The target was a phage gp6-like head-tail connector protein from Bacteroidales. Its binding site was a largely helical surface in which a tyrosine, a run of prolines and several leucines lay among charged residues. The binder was an antibody Fv. All structures and effects on binding described here came from evaluating computer-built complexes, not from measurement.

Target sequence: MSYIDLKTAKKHLIIEDDFTDDDEYIAMLIEVAEKTVSEEICEDLKDLEDEGGKIPPPLLYAICLQIGDYYAHRETINFGPSMNLIPVYKRLIGLYRNYSK

Starting design: VH: EVQLVQSGAEVKKPGSSVKVSCKASGYNFSRLSISWVRQAPGQGLEWMGEIAILFDTTYYAQKFQGRVTITADESTSTAYMELSSLRSEDTAVYYCARIDYFVDPAKYWGQGTLVTVSS VL: NFMLTQPHSVSESPGKTVTISCTRSSGSIGDGYVQWYQQRPGSAPTTVIYRDDERPSGVPDRFSGSIDSSSNSASLTISGLKTEDEADYYCQSIGTRKYFVVFGGGTKLTVL

The two are predicted to dock like this:
Amino acid sequence: MSYIDLKTAKKHLIIEDDFTDDDEYIAMLIEVAEKTVSEEICEDLKDLEDEGGKIPPPLLYAICLQIGDYYAHRETINFGPSMNLIPVYKRLIGLYRNYSK
Amino acid sequence: EVQLVQSGAEVKKPGSSVKVSCKASGYNFSRLSISWVRQAPGQGLEWMGEIAILFDTTYYAQKFQGRVTITADESTSTAYMELSSLRSEDTAVYYCARIDYFVDPAKYWGQGTLVTVSS
Amino acid sequence: NFMLTQPHSVSESPGKTVTISCTRSSGSIGDGYVQWYQQRPGSAPTTVIYRDDERPSGVPDRFSGSIDSSSNSASLTISGLKTEDEADYYCQSIGTRKYFVVFGGGTKLTVL
């Protein structure tokens, strides 16, 4: 169901496999990040899958950038400014934005 | 200093396979996407495929689907491209490259590996 | 899939300005970032422009990139031409709906 598994997310976050304290939280961040990217491109990520169920690399990296941003702000009461202010993220999303929806 | 260093030139017979290596240094290897691009003598650049290493995900040009296999070994920071069922028209210089656009691409191409296919 | 078409060759005198075009055959040029590569004889390509108009560290500011939606093309502009700019130049973009990478056919720049 998810394009990013927990092991991959932890690898991106530089978290050791055997450190499990944040596993449930990171699993939630994966789901939230994938939905955030889907909403920002106005498209279901499933519609961008190839025959092997893989989405394009720019979207994989965009999801990981979003996970990283959420994890970095995990200790605030309010998730801070959106990823819209990060130029590379905006460029990745802009490649896929479906303006017809 | 960041580098992509490829294996040496090879001479192959038609019908055989070749496996070219690309060792990355000065990078966080798991975060790389490595493309393979070839150039036949006197010809332009032709994309063969790519691996996004963090996601263990490969993408292949339709022309090479079924003949090319791209892999990575994180323990040695080395990507590989294997091309099977070689023909004389596969004679080319083979490059590994980062052709992504996320970071400053100061040094993104390997030095190239000449593969000569002749009987 | 789409093609990127470049002129086969261009030439210009030292100190002058040259523009190399890269025209996308179908879909919008704006749908994918355009990179430009310089390749001198016997050498690997090097990136001179990425993300349409950005220069890697160490690339002189006389190299610039641009996008023209009306002609569905990208351009590499080299001002103040030097003899060392004599090389082959390739544009490159991606297909975003189904991922693939496309190179232009290449342009030989001669500095006379």
């Amino acid at each position: 169901m998810s394009y990013i598994d927990l092991k991959t997310a932890k690898k991106h976050l530089i978290i050791e496999d055997d450190f499990t304290d944040d596993d449930e939280y990171i699993a939630m961040l994966i789901e939230v990040a994938e939905k955030t990217v889907s909403e920002e491109i106005c498209e279901d990520l499933k519609d961008l899958e190839d025959e092997g169920g893989k989405i394009p690399p720019p979207l994989l990296y965009a999801i990981c950038l979003q996970i990283g941003d959420y994890y970095a702000h995990r200790e605030t009461i309010n998730f801070g400014p959106s990823m819209n202010l990060i130029p590379v993220y905006k460029r990745l999303i802009g490649l896929y934005r479906n303006y017809s929806k | 200093e960041v580098q992509l260093v490829q294996s040496g030139a090879e001479v192959k017979k038609p019908g055989s396979s070749v496996k070219v290596s690309c060792k990355a240094s000065g990078y966080n290897f798991s975060r790389l996407s490595i493309s393979w691009v070839r150039q036949a003598p006197g010809q332009g650049l032709e994309w063969m495929g790519e691996i996004a290493i963090l996601f263990d995900t490969t993408y292949y040009a339709q022309k090479f689907q079924g003949r090319v296999t791209i892999t990575a070994d994180e323990s040695t920071s080395t990507a590989y491209m294997e091309l099977s069922s070689l023909r004389s028209e596969d004679t080319a210089v083979y490059y590994c490259a980062r052709i992504d656009y996320f970071v400053d691409p100061a040094k993104y191409w390997g030095q190239g590996t000449l593969v000569t296919v002749s009987s | 899939n789409f093609m990127l078409t470049q002129p086969h060759s261009v030439s210009e005198s030292p100190g002058k300005t040259v523009t190399i075009s890269c025209t996308r055959s179908s879909g919008s040029i704006g749908d994918g970032y355009v990179q430009w590569y310089q390749q001198r004889p016997g050498s690997a390509p090097t990136t001179v422009i990425y993300r349409d108009d950005e220069r890697p560290s160490g690339v002189p500011d006389r190299f610039s990139g641009s996008i023209d939606s009306s002609s569905n093309s990208a351009s590499l502009t080299i001002s103040g031409l030097k003899t060392e700019d004599e090389a082959d130049y390739y544009c490159q973009s991606i297909g975003t709906r189904k991922y693939f990478v496309v190179f232009g056919g290449g342009t030989k720049l001669t500095v006379l």

Binder residues carry the prefix H: (heavy chain) or L: (light chain), and target residues have none. Numbering is sequential along each chain rather than following an antibody scheme. Each trial was made from, and compared with, the best design so far.

## Trial 1: Heavy-chain aromatics

H:F55M/H:Y101L/H:F102I replaced three rings. H:F55 in CDR-H2 had rested against I4, T8, L60, Y61 and C64, while in CDR-H3, H:Y101 had touched L95 and H:F102 had touched Y61 and L92. The variant came out about level in the prediction, and the starting design was retained. Methionine kept all but C64, H:L101 made no steady contact, and H:I102 met P58 and L92. Other hydrophobic side chains could apparently stand in for these rings.

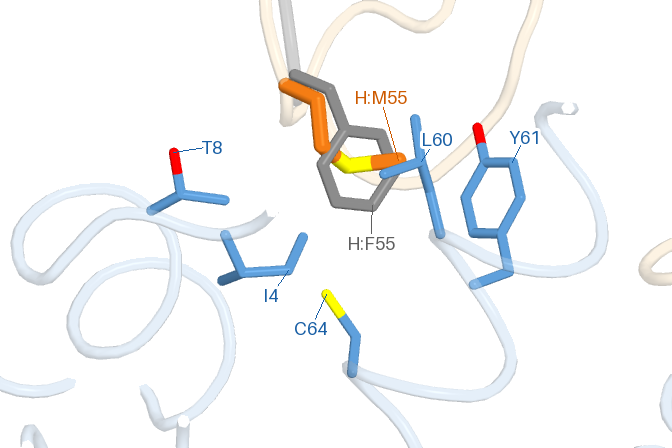
H:F55M beside I4, T8, L60, Y61 and C64, with the old side chain gray, the new one orange and target residues blue. Dashes in these pictures mark polar contacts in a single prediction; the text goes by what most predictions agree on, which may be fewer bonds.

## Trial 2: Charged side chains

In H:R31K/H:T57E, the CDR-H1 arginine had hydrogen-bonded to H12 and, through its backbone, to Y61; the CDR-H2 threonine had touched K54. Predicted binding was essentially unchanged, and neither mutation was kept. Lysine retained the Y61 bond but merely leaned on H12. Glutamate touched K54 without forming a salt bridge, perhaps explaining why the complementary charge brought no evident gain.

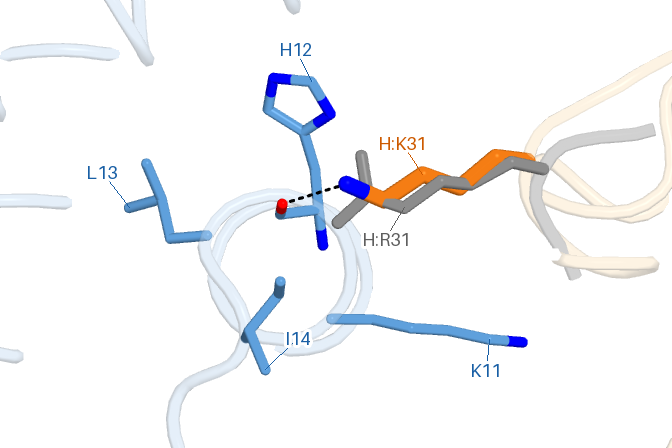
H:R31K with target residues K11, H12, L13 and I14.

## Trial 3: The third loops

H:P105A/L:F100Y altered CDR-H3 and CDR-L3 residues that had no steady contact with the target. The pair was predicted to stabilize the complex and was carried forward. Neither new residue engaged the target, so the contacts did not explain the gain; an effect on loop conformation was possible.

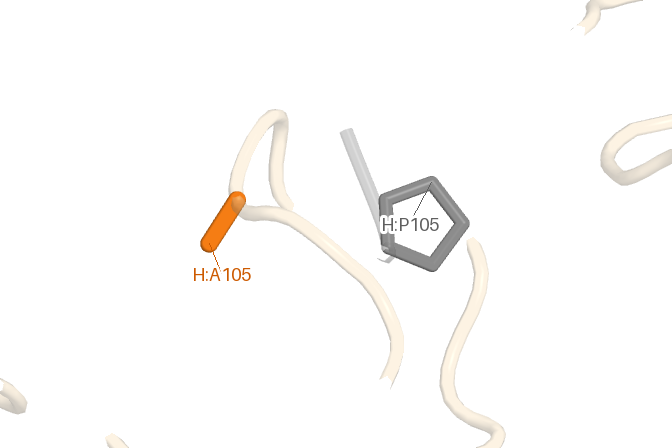
H:P105A, with the old binder laid onto the new pose and no target residue near enough to draw.

## Trial 4: Aspartate and glycine

H:S30D/H:Y59G changed a CDR-H1 serine that grazed K11 and a CDR-H2 tyrosine that lay against K54 and P57 and hydrogen-bonded to the I55 backbone. The calculation disfavored the pair. H:D30 reached K11, but glycine held none of the tyrosine's contacts, and the hydrogen bonds from H:S33 to Y61 and H:T58 to K54 disappeared. Removing the ring probably loosened the hold on this target loop.

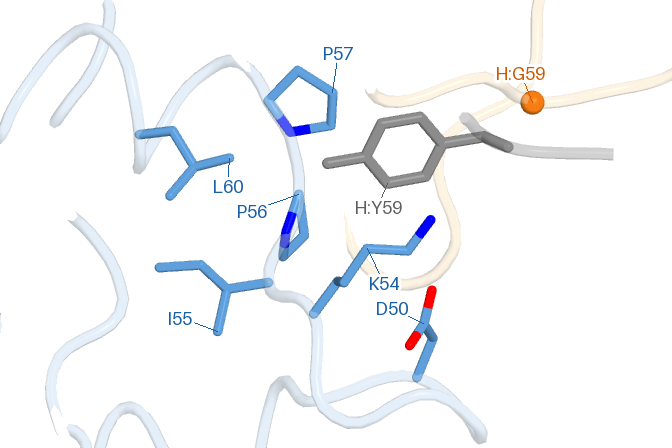
H:Y59G with target residues K54, I55, P56 and P57.

## Trial 5: Moving rings between loops

Before H:L32F/H:Y101I/L:Y99V, H:L32 in CDR-H1 had brushed Y61, H:Y101 had contacted P58 and L95, and L:Y99 in CDR-L3 had covered P56 and P57. The combination was computed to be strongly unfavorable. No reliable binding geometry emerged. Aromatic faces pack well against prolines, so losing the tyrosines was a plausible cause, though no mutation was isolated.

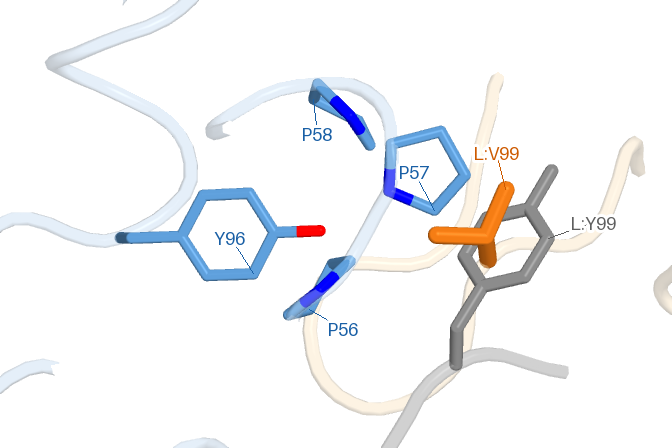
L:Y99V with target residues P56, P57, P58 and Y96.

## Trial 6: Isoleucine and phenylalanine

H:F55I/L:G32F replaced the ring lying among I4, T8, L60, Y61 and C64, along with a CDR-L1 glycine at the edge of L95. This variant fell far behind in the prediction and could not be placed on the target with confidence. Branched isoleucine may have fitted worse than flexible methionine had, or the light chain may have lacked room for phenylalanine.

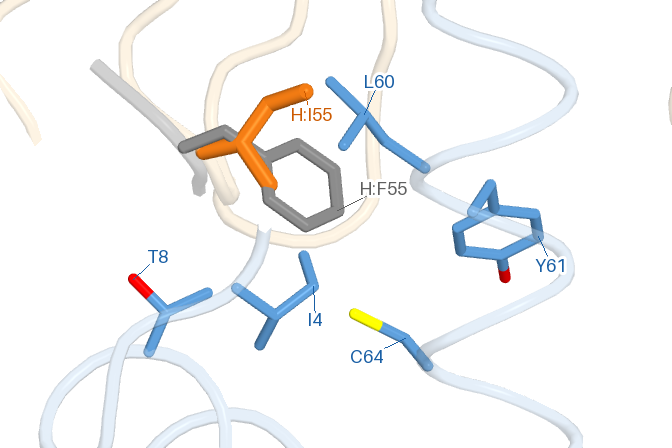
H:F55I with target residues I4, T8, L60, Y61 and C64.

## Trial 7: Polar substitutions

H:S30D/H:F55Q/L:K98N changed the same ring, plus residues in marginal contact with K11 and, from CDR-L3, E49. The set was predicted to destabilize the complex severely. The model gave no trustworthy arrangement to inspect, but placing a polar amide in the mostly hydrophobic patch around L60 was a likely cost.

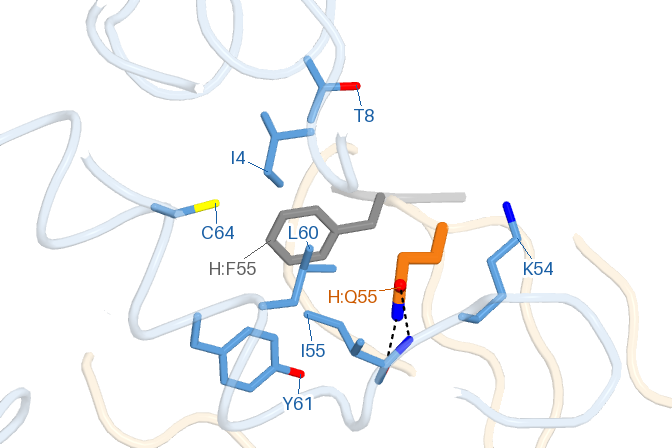
H:F55Q with target residues including I4, T8, L60, Y61 and C64.

## Trial 8: Close chemical relatives

In H:L54I/H:Y59F/L:T96S, the CDR-H2 leucine had touched T8 and K11, the tyrosine had held K54, I55 and P57, and the CDR-L3 threonine had met Y96 through packing and a backbone hydrogen bond. The calculation strongly disfavored the variant, leaving its position uncertain. Phenylalanine lacks the hydroxyl suited to bonding with the I55 backbone, which may have mattered, although the other two changes in shape could also have contributed.

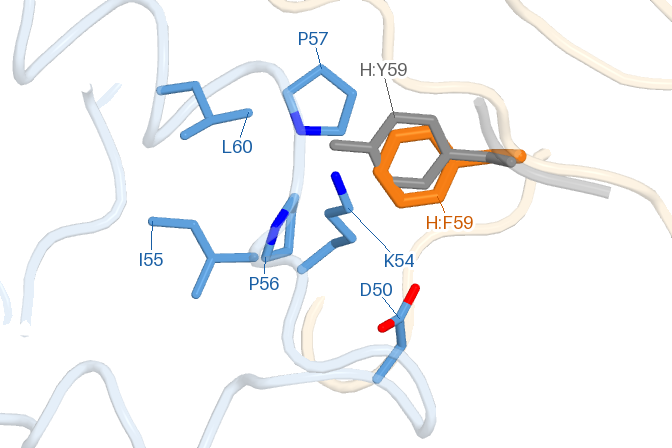
H:Y59F with target residues K54, I55, P56 and P57.

## Trial 9: A light-chain pair

L:G32A/L:Y99R altered the glycine bordering L95 and the tyrosine over P56 and P57. The pair was predicted to diminish binding sharply. Alanine still only skimmed L95, arginine kept P57 but lost P56, and H:F102 shifted from Y61 to V88. As with valine earlier, the result suggested that these prolines were better served by a ring.

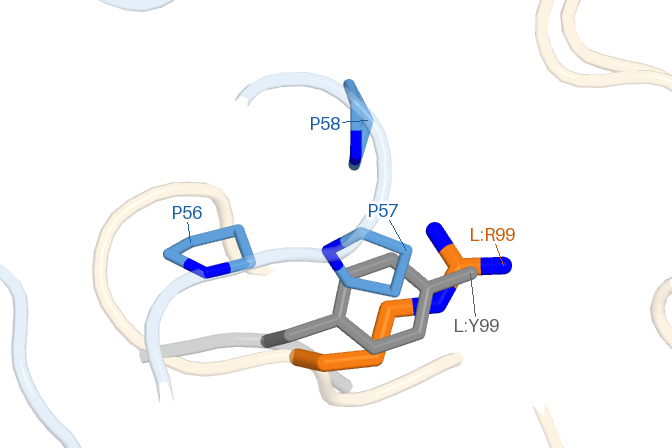
L:Y99R with target residues P56, P57 and P58.

## Trial 10: Rings and a charge reversal

H:Y59F/H:F102W/L:R97E involved the tyrosine bonded to I55, the phenylalanine then touching P58, Y61 and L92, and a CDR-L3 arginine that contacted L48 and formed a salt bridge with E43. It came out far behind in the prediction, with no dependable bound structure. Likely causes were an acid facing E43 and, again, the missing tyrosine hydroxyl.

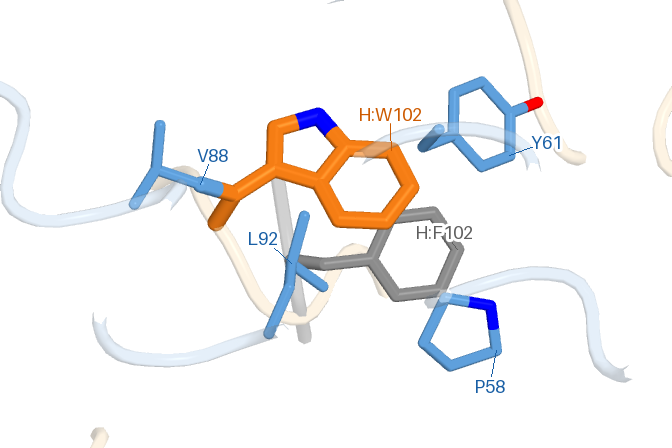
H:F102W with target residues P58, Y61, V88 and L92.

## Trial 11: Glutamate and tryptophan

H:S30E/H:F102W enlarged the serine near K11 and the ring against P58, Y61 and L92. The pair was predicted to boost binding and became the best design so far. Glutamate settled against K11, and tryptophan added P57 to the existing contacts. Either the broader ring or an acid beside the lysine could have helped. Tryptophan alone was therefore unlikely to explain the previous trial.

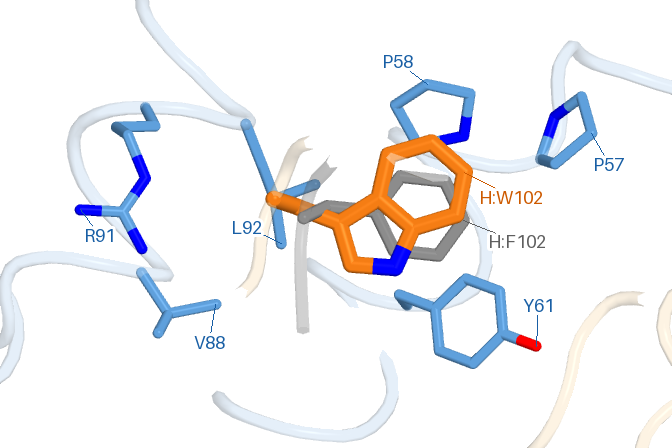
H:F102W with target residues including P57, P58, Y61 and L92.

## Trial 12: Tyrosine and glutamine

H:L32Y/L:R51Q replaced the leucine grazing Y61 and a CDR-L2 arginine pressed against the like-charged R91. The change was computed to be unfavorable. Glutamine hydrogen-bonded to R91, but H:Y32 stayed peripheral, H:R31 lost its bond to Y61, H:W102 left P58, and L:Y33 left R91. These losses may have outweighed both the relief of repulsion and new packing by H:Y101.

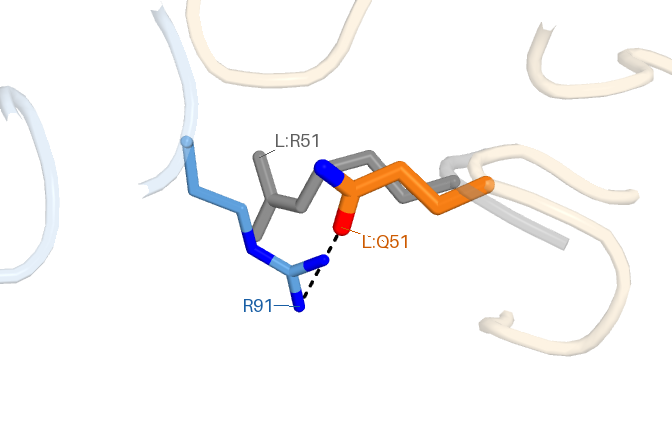
L:R51Q with target residue R91.

## Trial 13: CDR-H3 and CDR-L3

In H:W102F/H:V103T/L:G95D, the tryptophan had covered P57, P58, Y61 and L92, the valine had scarcely reached R91, and the glycine had no steady contact. The calculation favored the set, and it was carried forward. The restored phenylalanine occupied a different location, against H12, Y61, C64 and L65. H:Y101 took over P57 and P58 and H:A52 gained Y61, although H:R31 lost some hydrogen bonding. H:T103 only brushed V88 and L:D95 stayed clear of the target, so the gain plausibly arose from a repositioned CDR-H3.

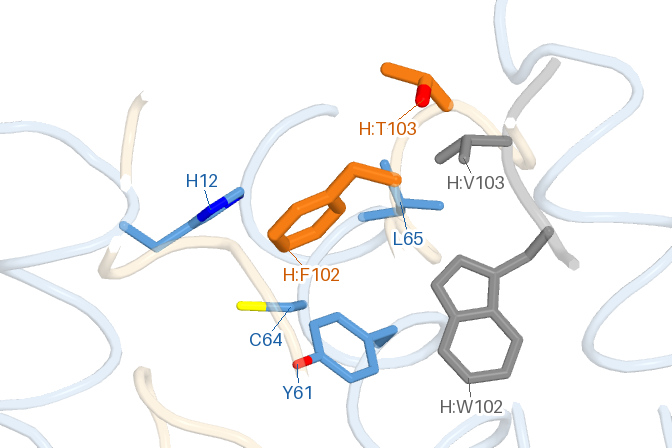
H:W102F/H:V103T near target residues H12, Y61, C64 and L65, with the old binder laid onto the new pose.

## Trial 14: More hydrophobic side chains

H:Y101W/H:T103L/L:T96A changed the tyrosine on P57, P58 and Y61, the threonine near V88, and the threonine on L95 and Y96. The variant was predicted to destabilize the complex. Tryptophan turned to R91 and L95, leucine met Y61, and alanine retained only Y96. H:F102 moved from H12 and C64 back to P58 and L92, suggesting that the bulkier loop had undone the preceding rearrangement.

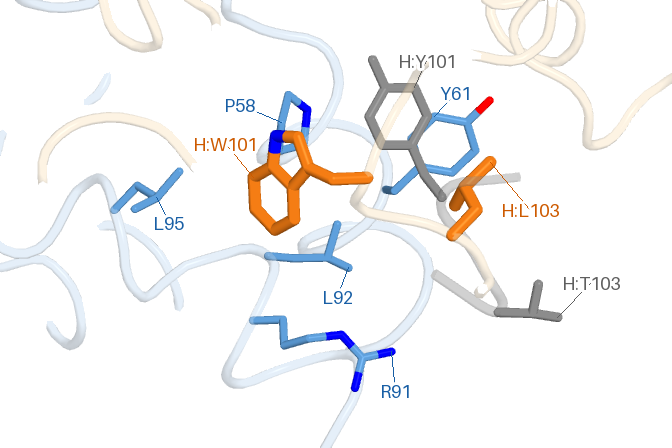
H:Y101W/H:T103L near target residues P58, Y61, R91, L92 and L95, with the old binder laid onto the new pose.

## Trial 15: Leucine and methionine

H:Y59L/H:D104M replaced the tyrosine spanning K54 to P57 and a CDR-H3 aspartate that touched V88 and formed a salt bridge with R91. Binding was predicted to diminish greatly. Leucine held only P57, methionine went to P58 and L95, and the H:S33 and H:T58 hydrogen bonds vanished, as in trial 4. Nonpolar packing apparently could not replace these polar interactions.

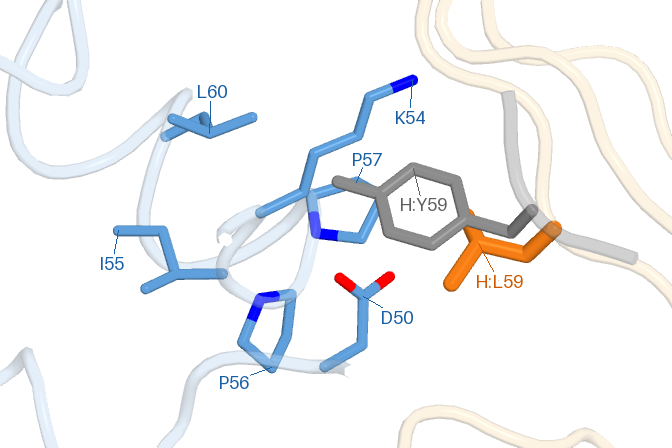
H:Y59L with target residues K54, I55, P56 and P57.

## Trial 16: CDR-H1 and CDR-L1

In H:R31H/L:Y33V, the arginine had hydrogen-bonded to H12 and the tyrosine had lain against R91 and L95. The pair was computed to be highly unfavorable. Histidine made only a backbone bond to Y61, valine lost R91, and H:F102 left H12 and C64. The shorter side chains probably lacked reach, whereas the lysine tolerated earlier had still touched H12.

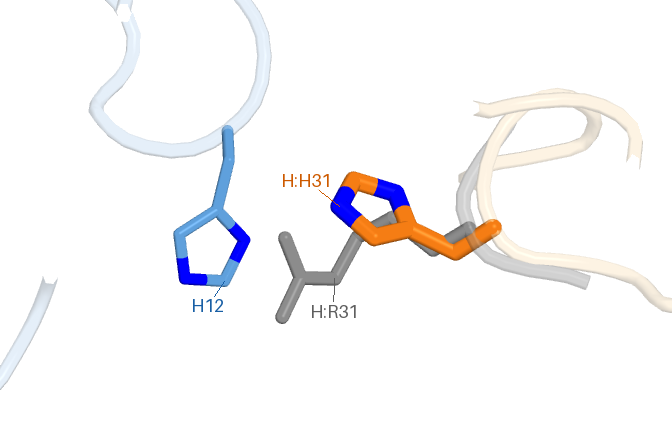
H:R31H with target residue H12.

## Trial 17: Glutamate and isoleucine

H:Y101E/L:T96I altered the ring on P57, P58 and Y61 and the threonine on L95 and Y96. The calculation heavily disfavored it. Glutamate kept only Y61, isoleucine kept only Y96, and H:F102 lost H12 and Y61. A charge beside the prolines was probably costly, since uncharged leucine had been tolerated there in trial 1, albeit in a different background.

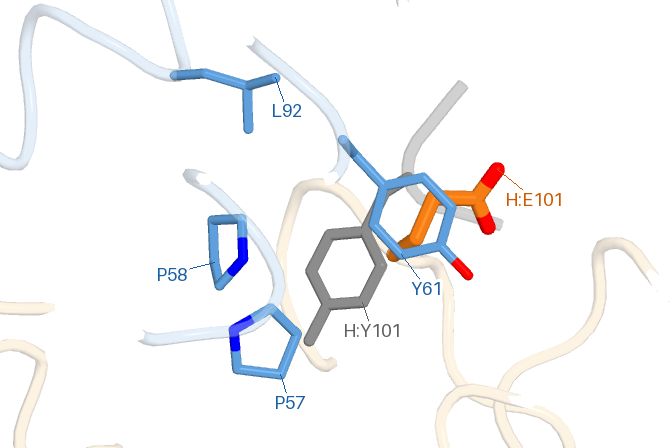
H:Y101E with target residues P57, P58, Y61 and L92.

## The best design and the target's preferences

The design from trial 13 ranked highest and came out far ahead of the start in the prediction, with a confidently modelled interface. It carried H:S30E/H:V103T/H:P105A/L:G95D/L:F100Y.

Final design: VH: EVQLVQSGAEVKKPGSSVKVSCKASGYNFERLSISWVRQAPGQGLEWMGEIAILFDTTYYAQKFQGRVTITADESTSTAYMELSSLRSEDTAVYYCARIDYFTDAAKYWGQGTLVTVSS VL: NFMLTQPHSVSESPGKTVTISCTRSSGSIGDGYVQWYQQRPGSAPTTVIYRDDERPSGVPDRFSGSIDSSSNSASLTISGLKTEDEADYYCQSIDTRKYYVVFGGGTKLTVL

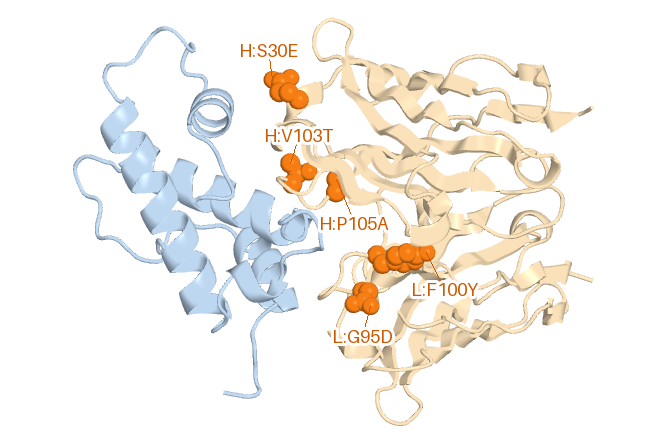
The final complex, with the target pale blue, the binder pale orange and side chains differing from the start as orange spheres.

The predictions favored aromatic coverage of Y61 and the neighboring prolines. H:F55 and H:F102 packed around Y61 and C64, while H:Y59, H:Y101 and L:Y99 covered P56 to P58. Some hydrophobic alternatives were tolerated at H:55, H:101 and H:102, but every variant lacking tyrosine at H:59 or L:99 fell behind. Around this core, the favored design placed a long hydrogen-bond donor at H:31 for H12, a ring at L:33 for R91 and L95, and threonine at L:96 for L95 and Y96. It also paired H:E74 with K11, H:D104 with R91 and L:R97 with E43.

The predictions argued against glutamine or isoleucine at H:55, an acid at H:101, added bulk at H:101 and H:103 together, and removal of the salt bridges to E43 or R91. Because mutations always came in groups, these assignments remained inferences. Overall, the calculation favored preserving the central contacts while adjusting the loop residues beside them.